Client: My nanobody covers a largely helical surface, bordered by strands, on a bacterial zinc ribbon domain-containing protein.

The target sequence is: MMIKCDRCGHEGDGEEFRVIGNVMCCGPLVFRACPSCGNPVICDRQEMREEVENTARDISRRIEAAIQCGDASQARELLKDLSFLNQCLNLDAISDYVREKKREINRLERASASS

The starting nanobody is: QVQLVESGGGPVEAGGSLRLSCAASGRTFRIFSMAWFRQAPGKEREFLSVLNRGGETLSIADSVKGRFTMSRDPAKITVYLQMNGLKPEDTAVYYCAADSINTEEGLEEEETYDDWGQGTQVTVSS

Co-folded model of the target and the binder:
């Protein structure tokens, strides 16, 4: 598995890129650190694309549920995760969803503050 | 969660220089951009500069262009604001902010940023 750092351009085998964490704590998707500059990268998107897509759908369902329950804080944290995953997927539909949901979450926070 | 801690503020004479630091910790891998703002007494927060994940300055306010430079430590999630030619008008609390939702819009607006530091005071004497 070959990985290229999108910050400094270092290329290498995936084993050179130390695992530093998971999306959604203990989830199947991992981030790795570039051995040259420390930048967090996701491994080969081609090999993991279905898994990333499944995770993005799960996060979207959780965002909707958090908004329904009025939990703007949780919805915002999940939206950060979805936005990060879209660096891997690079889908306009997800980008549009993220912008729309950020506005919706902001409205939810304002409504809570006014009551 | 991301935590931001500013440091490097303090008193300085007009014409002097200061370098502010903002160290990020927690789930920093989600951060797309980091920005500096300031707030003088009785005024709203003012955007100063924003830097992307790659270390490129995306925007800088006209009021500080040529005097302030934003940069980052390549090895850490730490950003800096180098302030030269300081004036009494630069007296303010300086805030570091992080954007983790990346709508690519409103980078100069404080509402864009989801995580904020506590601020560090800069006082420029005449």
């Amino acid at each position: 598995m070959m990985i290229k750092c999108d910050r400094c351009g270092h290329e290498g085998d995936g084993e050179e890129f130390r695992v530093i964490g998971n999306v959604m704590c203990c989830g199947p998707l991992v981030f790795r650190a570039c051995p040259s500059c420390g930048n967090p990268v996701i491994c080969d998107r081609q090999e993991m694309r279905e898994e990333v897509e499944n995770t993005a759908r799960d996060i979207s369902r959780r965002i909707e549920a958090a908004i329904q329950c009025g939990d703007a804080s949780q919805a915002r944290e999940l939206l950060k995760d979805l936005s990060f995953l879209n660096q891997c997927l690079n889908l306009d539909a997800i980008s549009d969803y993220v912008r729309e949901k950020k506005r919706e979450i902001n409205r939810l926070e304002r409504a809570s503050a006014s009551s | 969660q991301v935590q931001l801690v500013e440091s490097g503020g303090g008193p300085v004479e007009a014409g002097g220089s200061l370098r502010l630091s903002c160290a990020a910790s927690g789930r920093t891998f989600r951060i797309f951009s980091m920005a500096w703002f300031r707030q003088a007494p009785g005024k709203e927060r003012e955007f100063l500069s924003v830097l992307n994940r790659g270390g490129e300055t995306l925007s800088i306010a006209d009021s500080v262009k040529g005097r302030f430079t934003m940069s980052r430590d390549p090895a850490k999630i730490t950003v800096y604001l180098q302030m030269n030619g300081l004036k009494p008008e630069d007296t303010a609390v300086y805030y570091c902010a992080a954007d983790s939702i990346n709508t690519e819009e409103g980078l100069e607006e404080e509402e864009t940023y989801d995580d904020w530091g506590q601020g560090t005071q800069v006082t420029v004497s005449s």

Consultant: Its CDR1 and CDR3 loops lie against that surface. All structures and shifts in binding here come from calculation, not experiment. Numbering runs sequentially along each chain, without an antibody scheme.

Client: What does Ser100→Glu do in CDR3? The serine rests against target Lys80.

Consultant: Predicted binding is essentially unchanged, so the starting design stays. The glutamate forms a salt bridge with Lys80, but binder Asp115 loses its own, so one pairing may simply replace another.

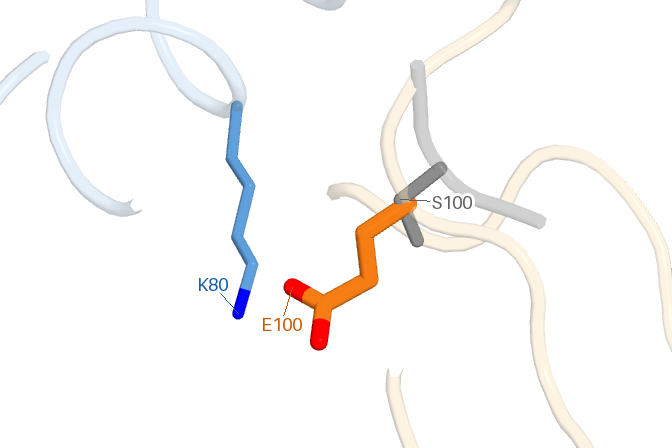
Ser100→Glu beside target Lys80, with the old side chain gray, the new one orange and target residues blue. In every panel, a dashed line is a polar contact in that particular model; the text follows the consensus of the predictions, so the two can differ.

Client: How about Arg30→Lys and Phe32→Ser in CDR1, with Arg53→Leu in CDR2? On the target, Arg30 pairs with Glu77 and Asp81, Phe32 packs against Ser83, Phe84 and Gln87, and Arg53 grazes Phe84 and Gln87.

Consultant: The calculation disfavors this candidate. Lys30 keeps the Asp81 bridge but misses Glu77, and neither Ser32 nor Leu53 holds a steady contact. A weaker CDR1 grip is a plausible cause, though the changes cannot be separated.

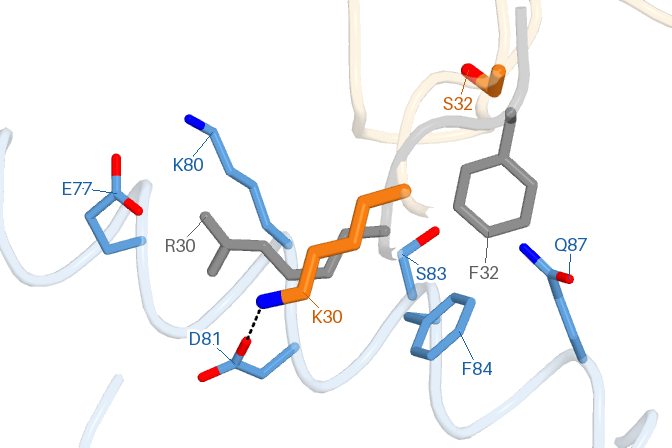
Arg30→Lys and Phe32→Ser with target Glu77, Lys80, Asp81, Ser83, Phe84 and Gln87.

Client: And Asp99→Trp with Asp115→Gln in CDR3? Asp99 just brushes target Lys102, while Asp115 bridges to target Lys80.

Consultant: They are predicted to impair binding severely, and no reliable binding arrangement emerges. Removing acids that face lysines may be costly, or the bulky tryptophan may disturb the loop.

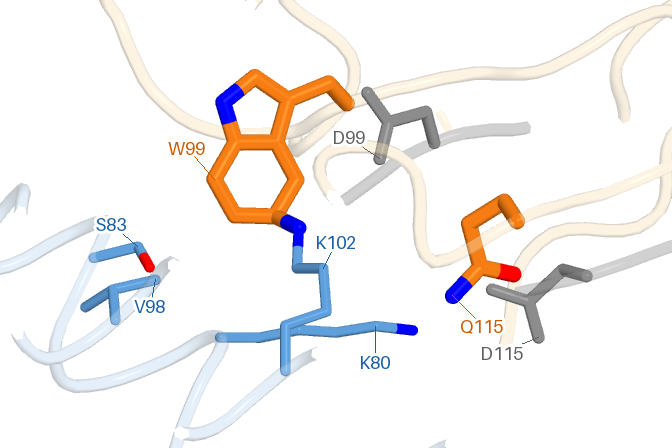
Asp99→Trp and Asp115→Gln with target Lys80, Ser83, Val98 and Lys102.

Client: Take Asp99→Leu, Ile101→Val and Thr103→Asp. Besides Asp99's light touch, Ile101 nestles among target Leu79, Lys80 and Lys102, and Thr103 lies against target Arg99.

Consultant: This is strongly disfavored by the calculation, and the nanobody cannot be placed with confidence. Valine may fill the site less well. Both candidates lacking binder Asp99 fare badly, hinting at a role in loop shape, but neither isolates it.

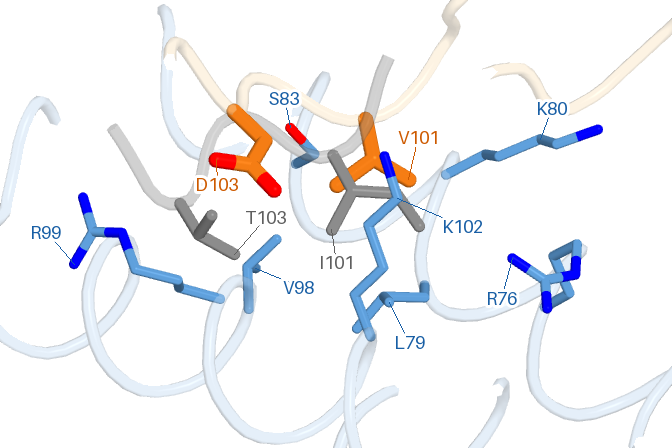
Ile101→Val and Thr103→Asp with target Leu79, Lys80, Arg99 and Lys102.

Client: What about Arg27→Ile, Arg30→Asn and Gly54→Gln? Both CDR1 arginines pair with target Asp81, Arg30 also with Glu77, and Gly54 in CDR2 skims target Arg7.

Consultant: The combination is predicted to impair binding. The model is too uncertain to show new contacts, but I suspect that the target's acidic patch is left without a positive partner.

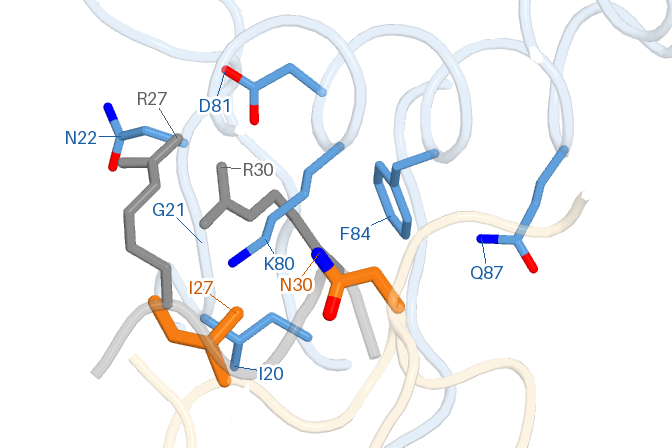
Arg27→Ile and Arg30→Asn with target Asn22, Lys80, Asp81 and Phe84.

Client: What happens with Thr103→Pro alone, replacing the threonine against target Arg99?

Consultant: The calculation favors it, and it becomes the best design so far. The proline only brushes target Ser83 and Gln87, while binder Glu111 gains a backbone hydrogen bond to target Lys102. Since proline restricts the backbone, it may hold CDR3 in a suitable shape.

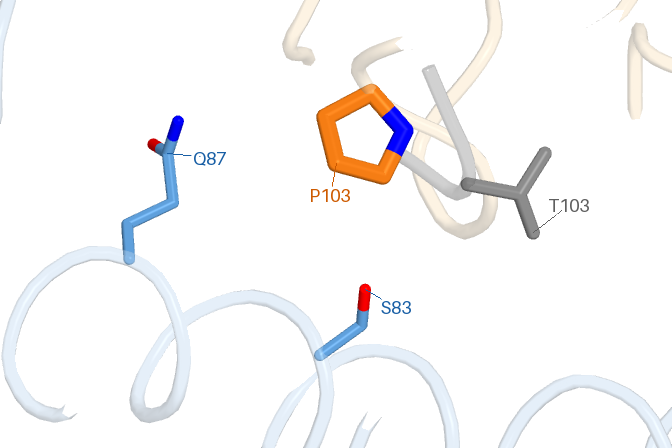
Thr103→Pro near target Ser83 and Gln87, with the two binders superimposed.

Client: With Pro103 in place, consider Phe29→Lys in CDR1. The ring packs against target Ile20 and Phe84.

Consultant: That is predicted to impair binding. Lysine makes only glancing contact with Phe84, and binder Arg30 loses its hold on target Glu77. This greasy patch probably suits a ring better than a flexible, charged chain.

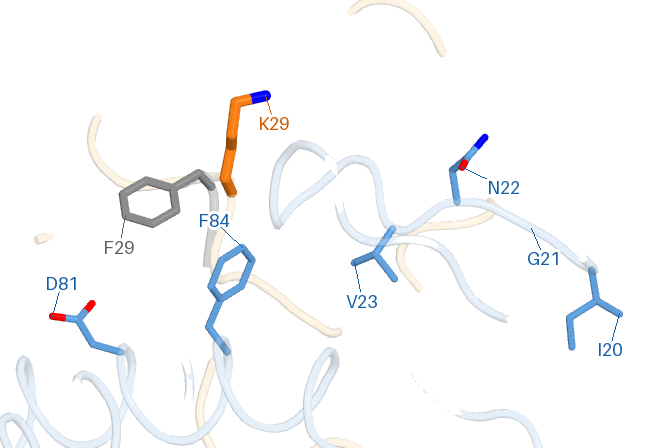
Phe29→Lys with target Ile20, Gly21, Asp81 and Phe84.

Client: And Phe32→Tyr, where the phenylalanine lies across target Ser83, Phe84 and Gln87?

Consultant: It is disfavored by the calculation. Tyrosine hydrogen-bonds to Ser83 and the backbone of Ser83 and Phe84, yet of the old packing it keeps only Gln87. The new bonds apparently do not repay the lost packing and the cost of taking a hydroxyl out of water.

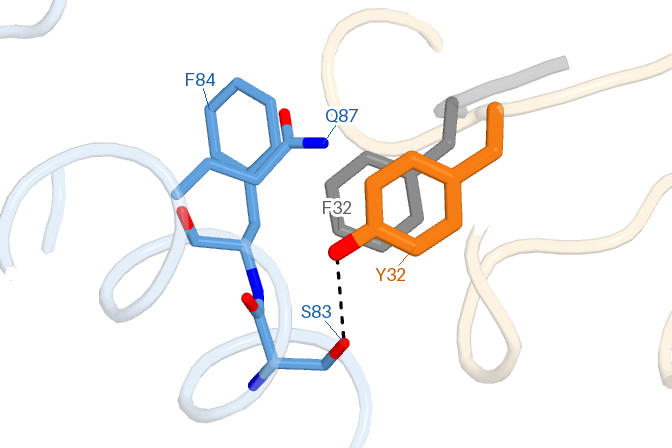
Phe32→Tyr with target Ser83, Phe84 and Gln87.

Client: How do Phe32→Pro and Arg53→Pro fare? Phe32 has those same partners, and Arg53 now packs against target Gly38 and hydrogen-bonds to its backbone.

Consultant: They are predicted to impair binding greatly, leaving no trustworthy model of the complex. Proline can supply neither the broad ring nor the long hydrogen-bonding side chain, and it may distort both loops.

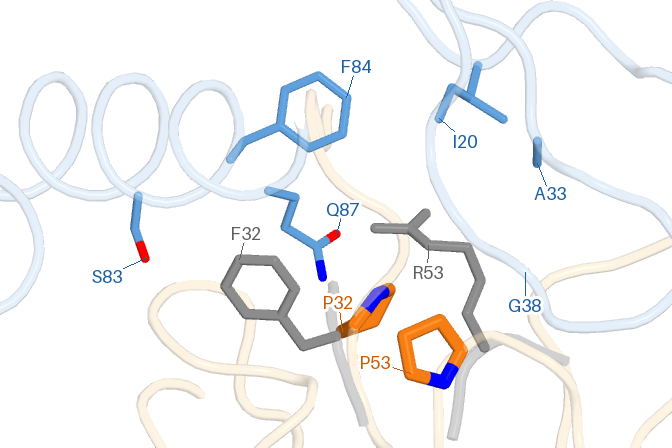
Phe32→Pro and Arg53→Pro, superimposed on the earlier design, with target Gly38, Ser83, Phe84 and Gln87.

Client: What of Phe29→Tyr, at the ring touching target Ile20 and Phe84?

Consultant: The calculation is about indifferent, so Phe29 stays. Tyrosine retains both partners and also reaches target Phe31. Keeping the aromatic packing seems to be what matters, and this site tolerates a hydroxyl.

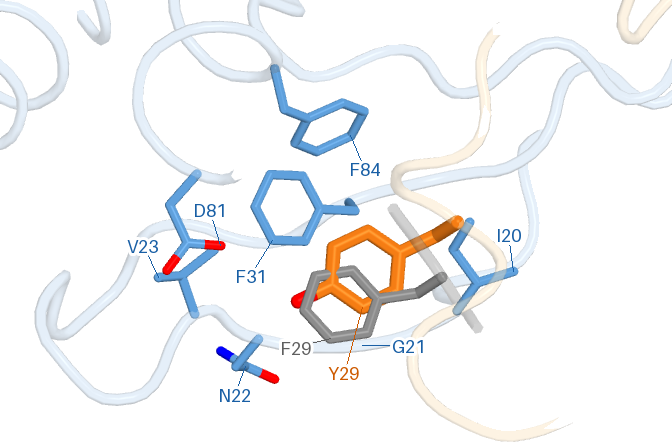
Phe29→Tyr with target Ile20, Phe31 and Phe84.

Client: Suppose we pair Arg53→Ile with Glu105→Gln. Arg53 binds the backbone of target Gly38, and Glu105 in CDR3 forms a salt bridge with target Arg99.

Consultant: The calculation strongly disfavors the pair. Both new residues barely reach those partners. Isoleucine's side chain cannot hydrogen-bond and glutamine has no charge, so either loss could be responsible.

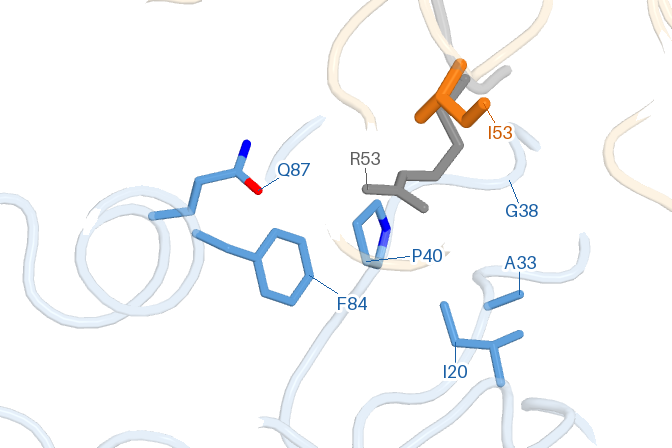
Arg53→Ile with target Ala33, Gly38 and Pro40.

Client: And Asn102→Val with Gly106→Asn in CDR3? Binder Asn102 hydrogen-bonds to target Lys102, while Gly106 has no lasting contact.

Consultant: Together they are predicted to improve binding, and both join Pro103 in the best design so far. Val102 packs against target Arg99, perhaps along its hydrocarbon stem. Asn106 stays off the target but could influence loop shape, so neither earns sole credit.

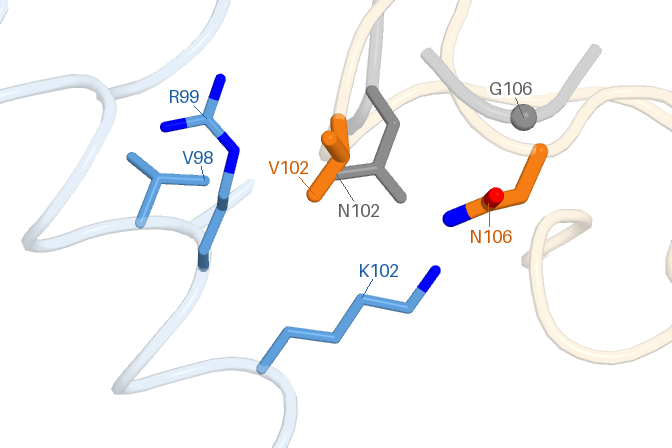
Asn102→Val and Gly106→Asn with target Val98, Arg99 and Lys102.

Client: On that design, what do Arg27→Leu and Ile101→Leu do? Arg27 bridges to target Asp81 and bonds to the backbone of target Asn22. Ile101 sits among target Leu79, Lys80 and Lys102.

Consultant: This candidate is disfavored by the calculation. Leu27 merely grazes target Glu77, while Leu101 keeps the isoleucine's partners, including a backbone hydrogen bond to target Ser83. The lost arginine contacts or a subtly different fit at 101 could be the cause.

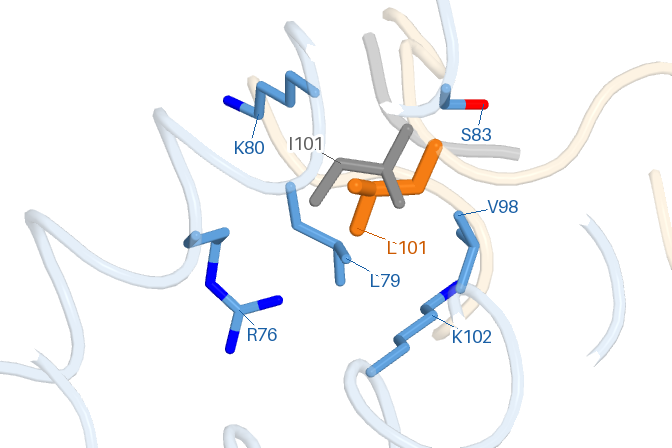
Ile101→Leu with target Leu79, Lys80, Ser83 and Lys102.

Client: Consider Arg27→Ile, Ser100→Glu and Glu104→Asp. On the target, Arg27 still holds Asp81 and Asn22, Ser100 touches Lys80, and Glu104 brushes Arg7.

Consultant: The calculation favors this set, and all of it enters the best design so far. Glu100 bridges to Lys80, while Ile27 and Asp104 make no steady contact. That bridge brought no clear gain alone earlier, so the contacts do not fully explain the result. Arg27 appears dispensable here, which casts some suspicion on Leu101 in the previous candidate.

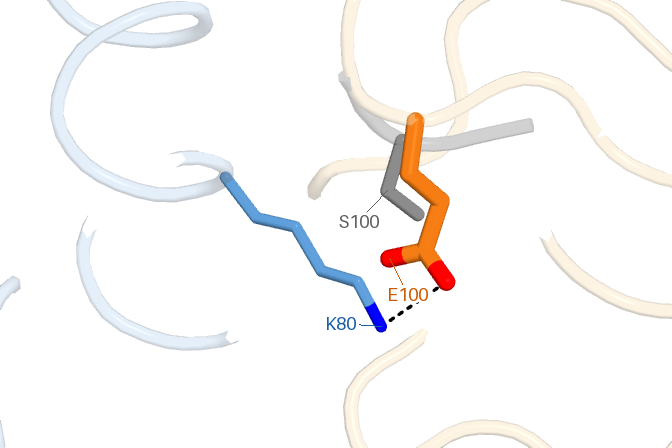
Ser100→Glu beside target Lys80.

Client: From there, what about Arg30→Asn, Thr112→Gly and Asp114→Gly? Arg30 pairs with target Glu77 and Asp81. In CDR3, Thr112's backbone and Asp114's charge both engage target Lys102.

Consultant: They are predicted to impair binding sharply. The nanobody shifts, Asn30 has no steady partner, and binder Phe32 slips off target Ser83 and Phe84. Gly112 keeps the backbone bond, but Gly114 cannot form a salt bridge. Although binder Asp99 now pairs with Lys102, that apparently fails to offset the lost anchors.

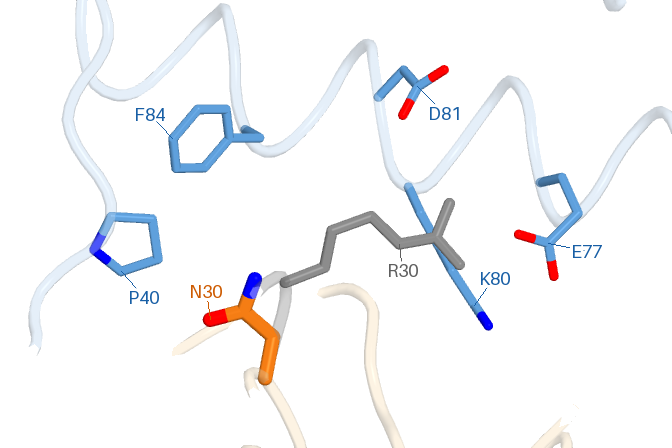
Arg30→Asn with target Glu77, Lys80, Asp81 and Phe84.

Client: And Arg53→Lys, Ile101→Leu and Pro103→Gly? On the target, Arg53 now rests on Pro40, Ile101 occupies its site by Leu79, and Pro103 skims Ser83 and Gln87.

Consultant: The calculation heavily disfavors them. Lys53 hydrogen-bonds to Gln87, Leu101 adds target Val98 to its partners, and Gly103 loses touch. Elsewhere, binder Phe32 leaves target Phe84, and binder Asp114 loses its bridge to target Lys102. Glycine may loosen the loop that proline steadied, though the other changes could contribute.

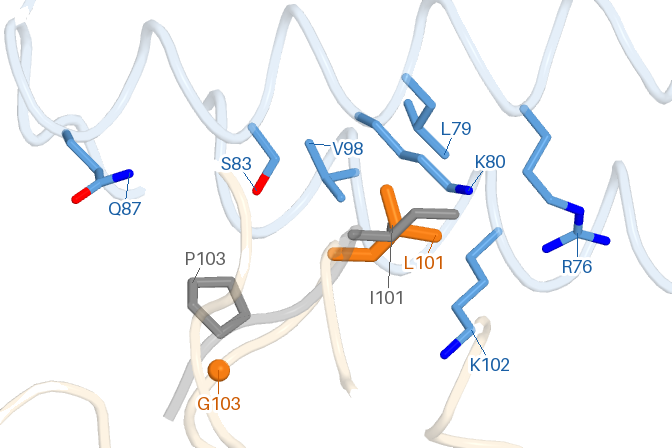
Ile101→Leu and Pro103→Gly with target Leu79, Ser83, Gln87, Val98 and Lys102.

Client: What about Phe32→Trp, Glu100→Asp and Glu111→Tyr? Phe32 covers target Ser83, Phe84 and Gln87, Glu100 bridges to target Lys80, and Glu111's backbone bonds to target Lys102.

Consultant: These are predicted to impair binding markedly, with no dependable placement of the nanobody. Tryptophan may crowd the helix and aspartate may fall short of Lys80, but without modelled contacts the cause stays open.

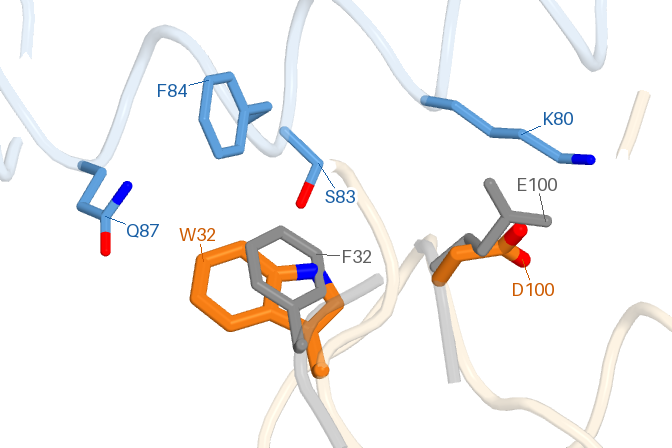
Phe32→Trp and Glu100→Asp with target Lys80, Ser83, Phe84 and Gln87.

Client: Which design comes out best overall?

Consultant: The one carrying Arg27→Ile, Ser100→Glu, Asn102→Val, Thr103→Pro, Glu104→Asp and Gly106→Asn. It is predicted to bind far better than the start, with moderate confidence in the modelled interface.

Its sequence is: QVQLVESGGGPVEAGGSLRLSCAASGITFRIFSMAWFRQAPGKEREFLSVLNRGGETLSIADSVKGRFTMSRDPAKITVYLQMNGLKPEDTAVYYCAADEIVPDENLEEEETYDDWGQGTQVTVSS

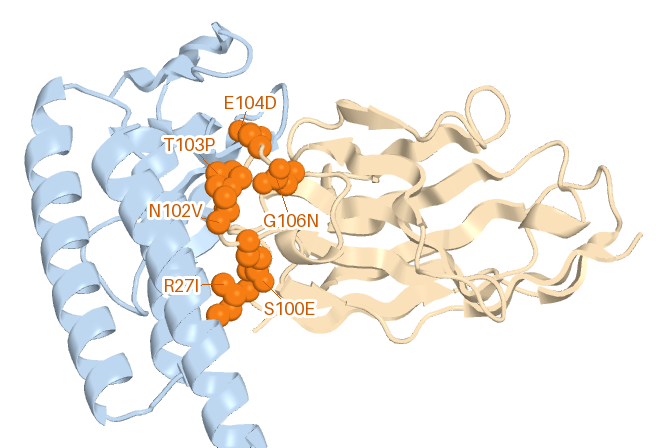
The final complex, with the target pale blue, the binder pale orange and side chains that differ from the start as orange spheres.

Client: So what does this target want from a binder?

Consultant: In CDR1, the predictions favor rings against the patch around target Phe84: phenylalanine or tyrosine at binder position 29, and phenylalanine at 32. They also favor keeping Arg30 opposite target Glu77 and Asp81.

In CDR3, they favor Ile101 tucked beside target Leu79, Val102 against target Arg99, and proline at 103, probably for loop shape. Acids face the target's positive charges: binder Glu100 and Asp115 at Lys80, Glu105 at Arg99, and Asp114 at Lys102, which the backbone of binder residues 111 and 112 also holds.

The clearest things to avoid are lysine at 29 and tyrosine at 32, each disfavored alone. Replacing binder Arg30, Arg53, Asp99 or Ile101, or neutralizing Glu105, Asp114 or Asp115, is also disfavored, but only in combinations, so those warnings are less certain.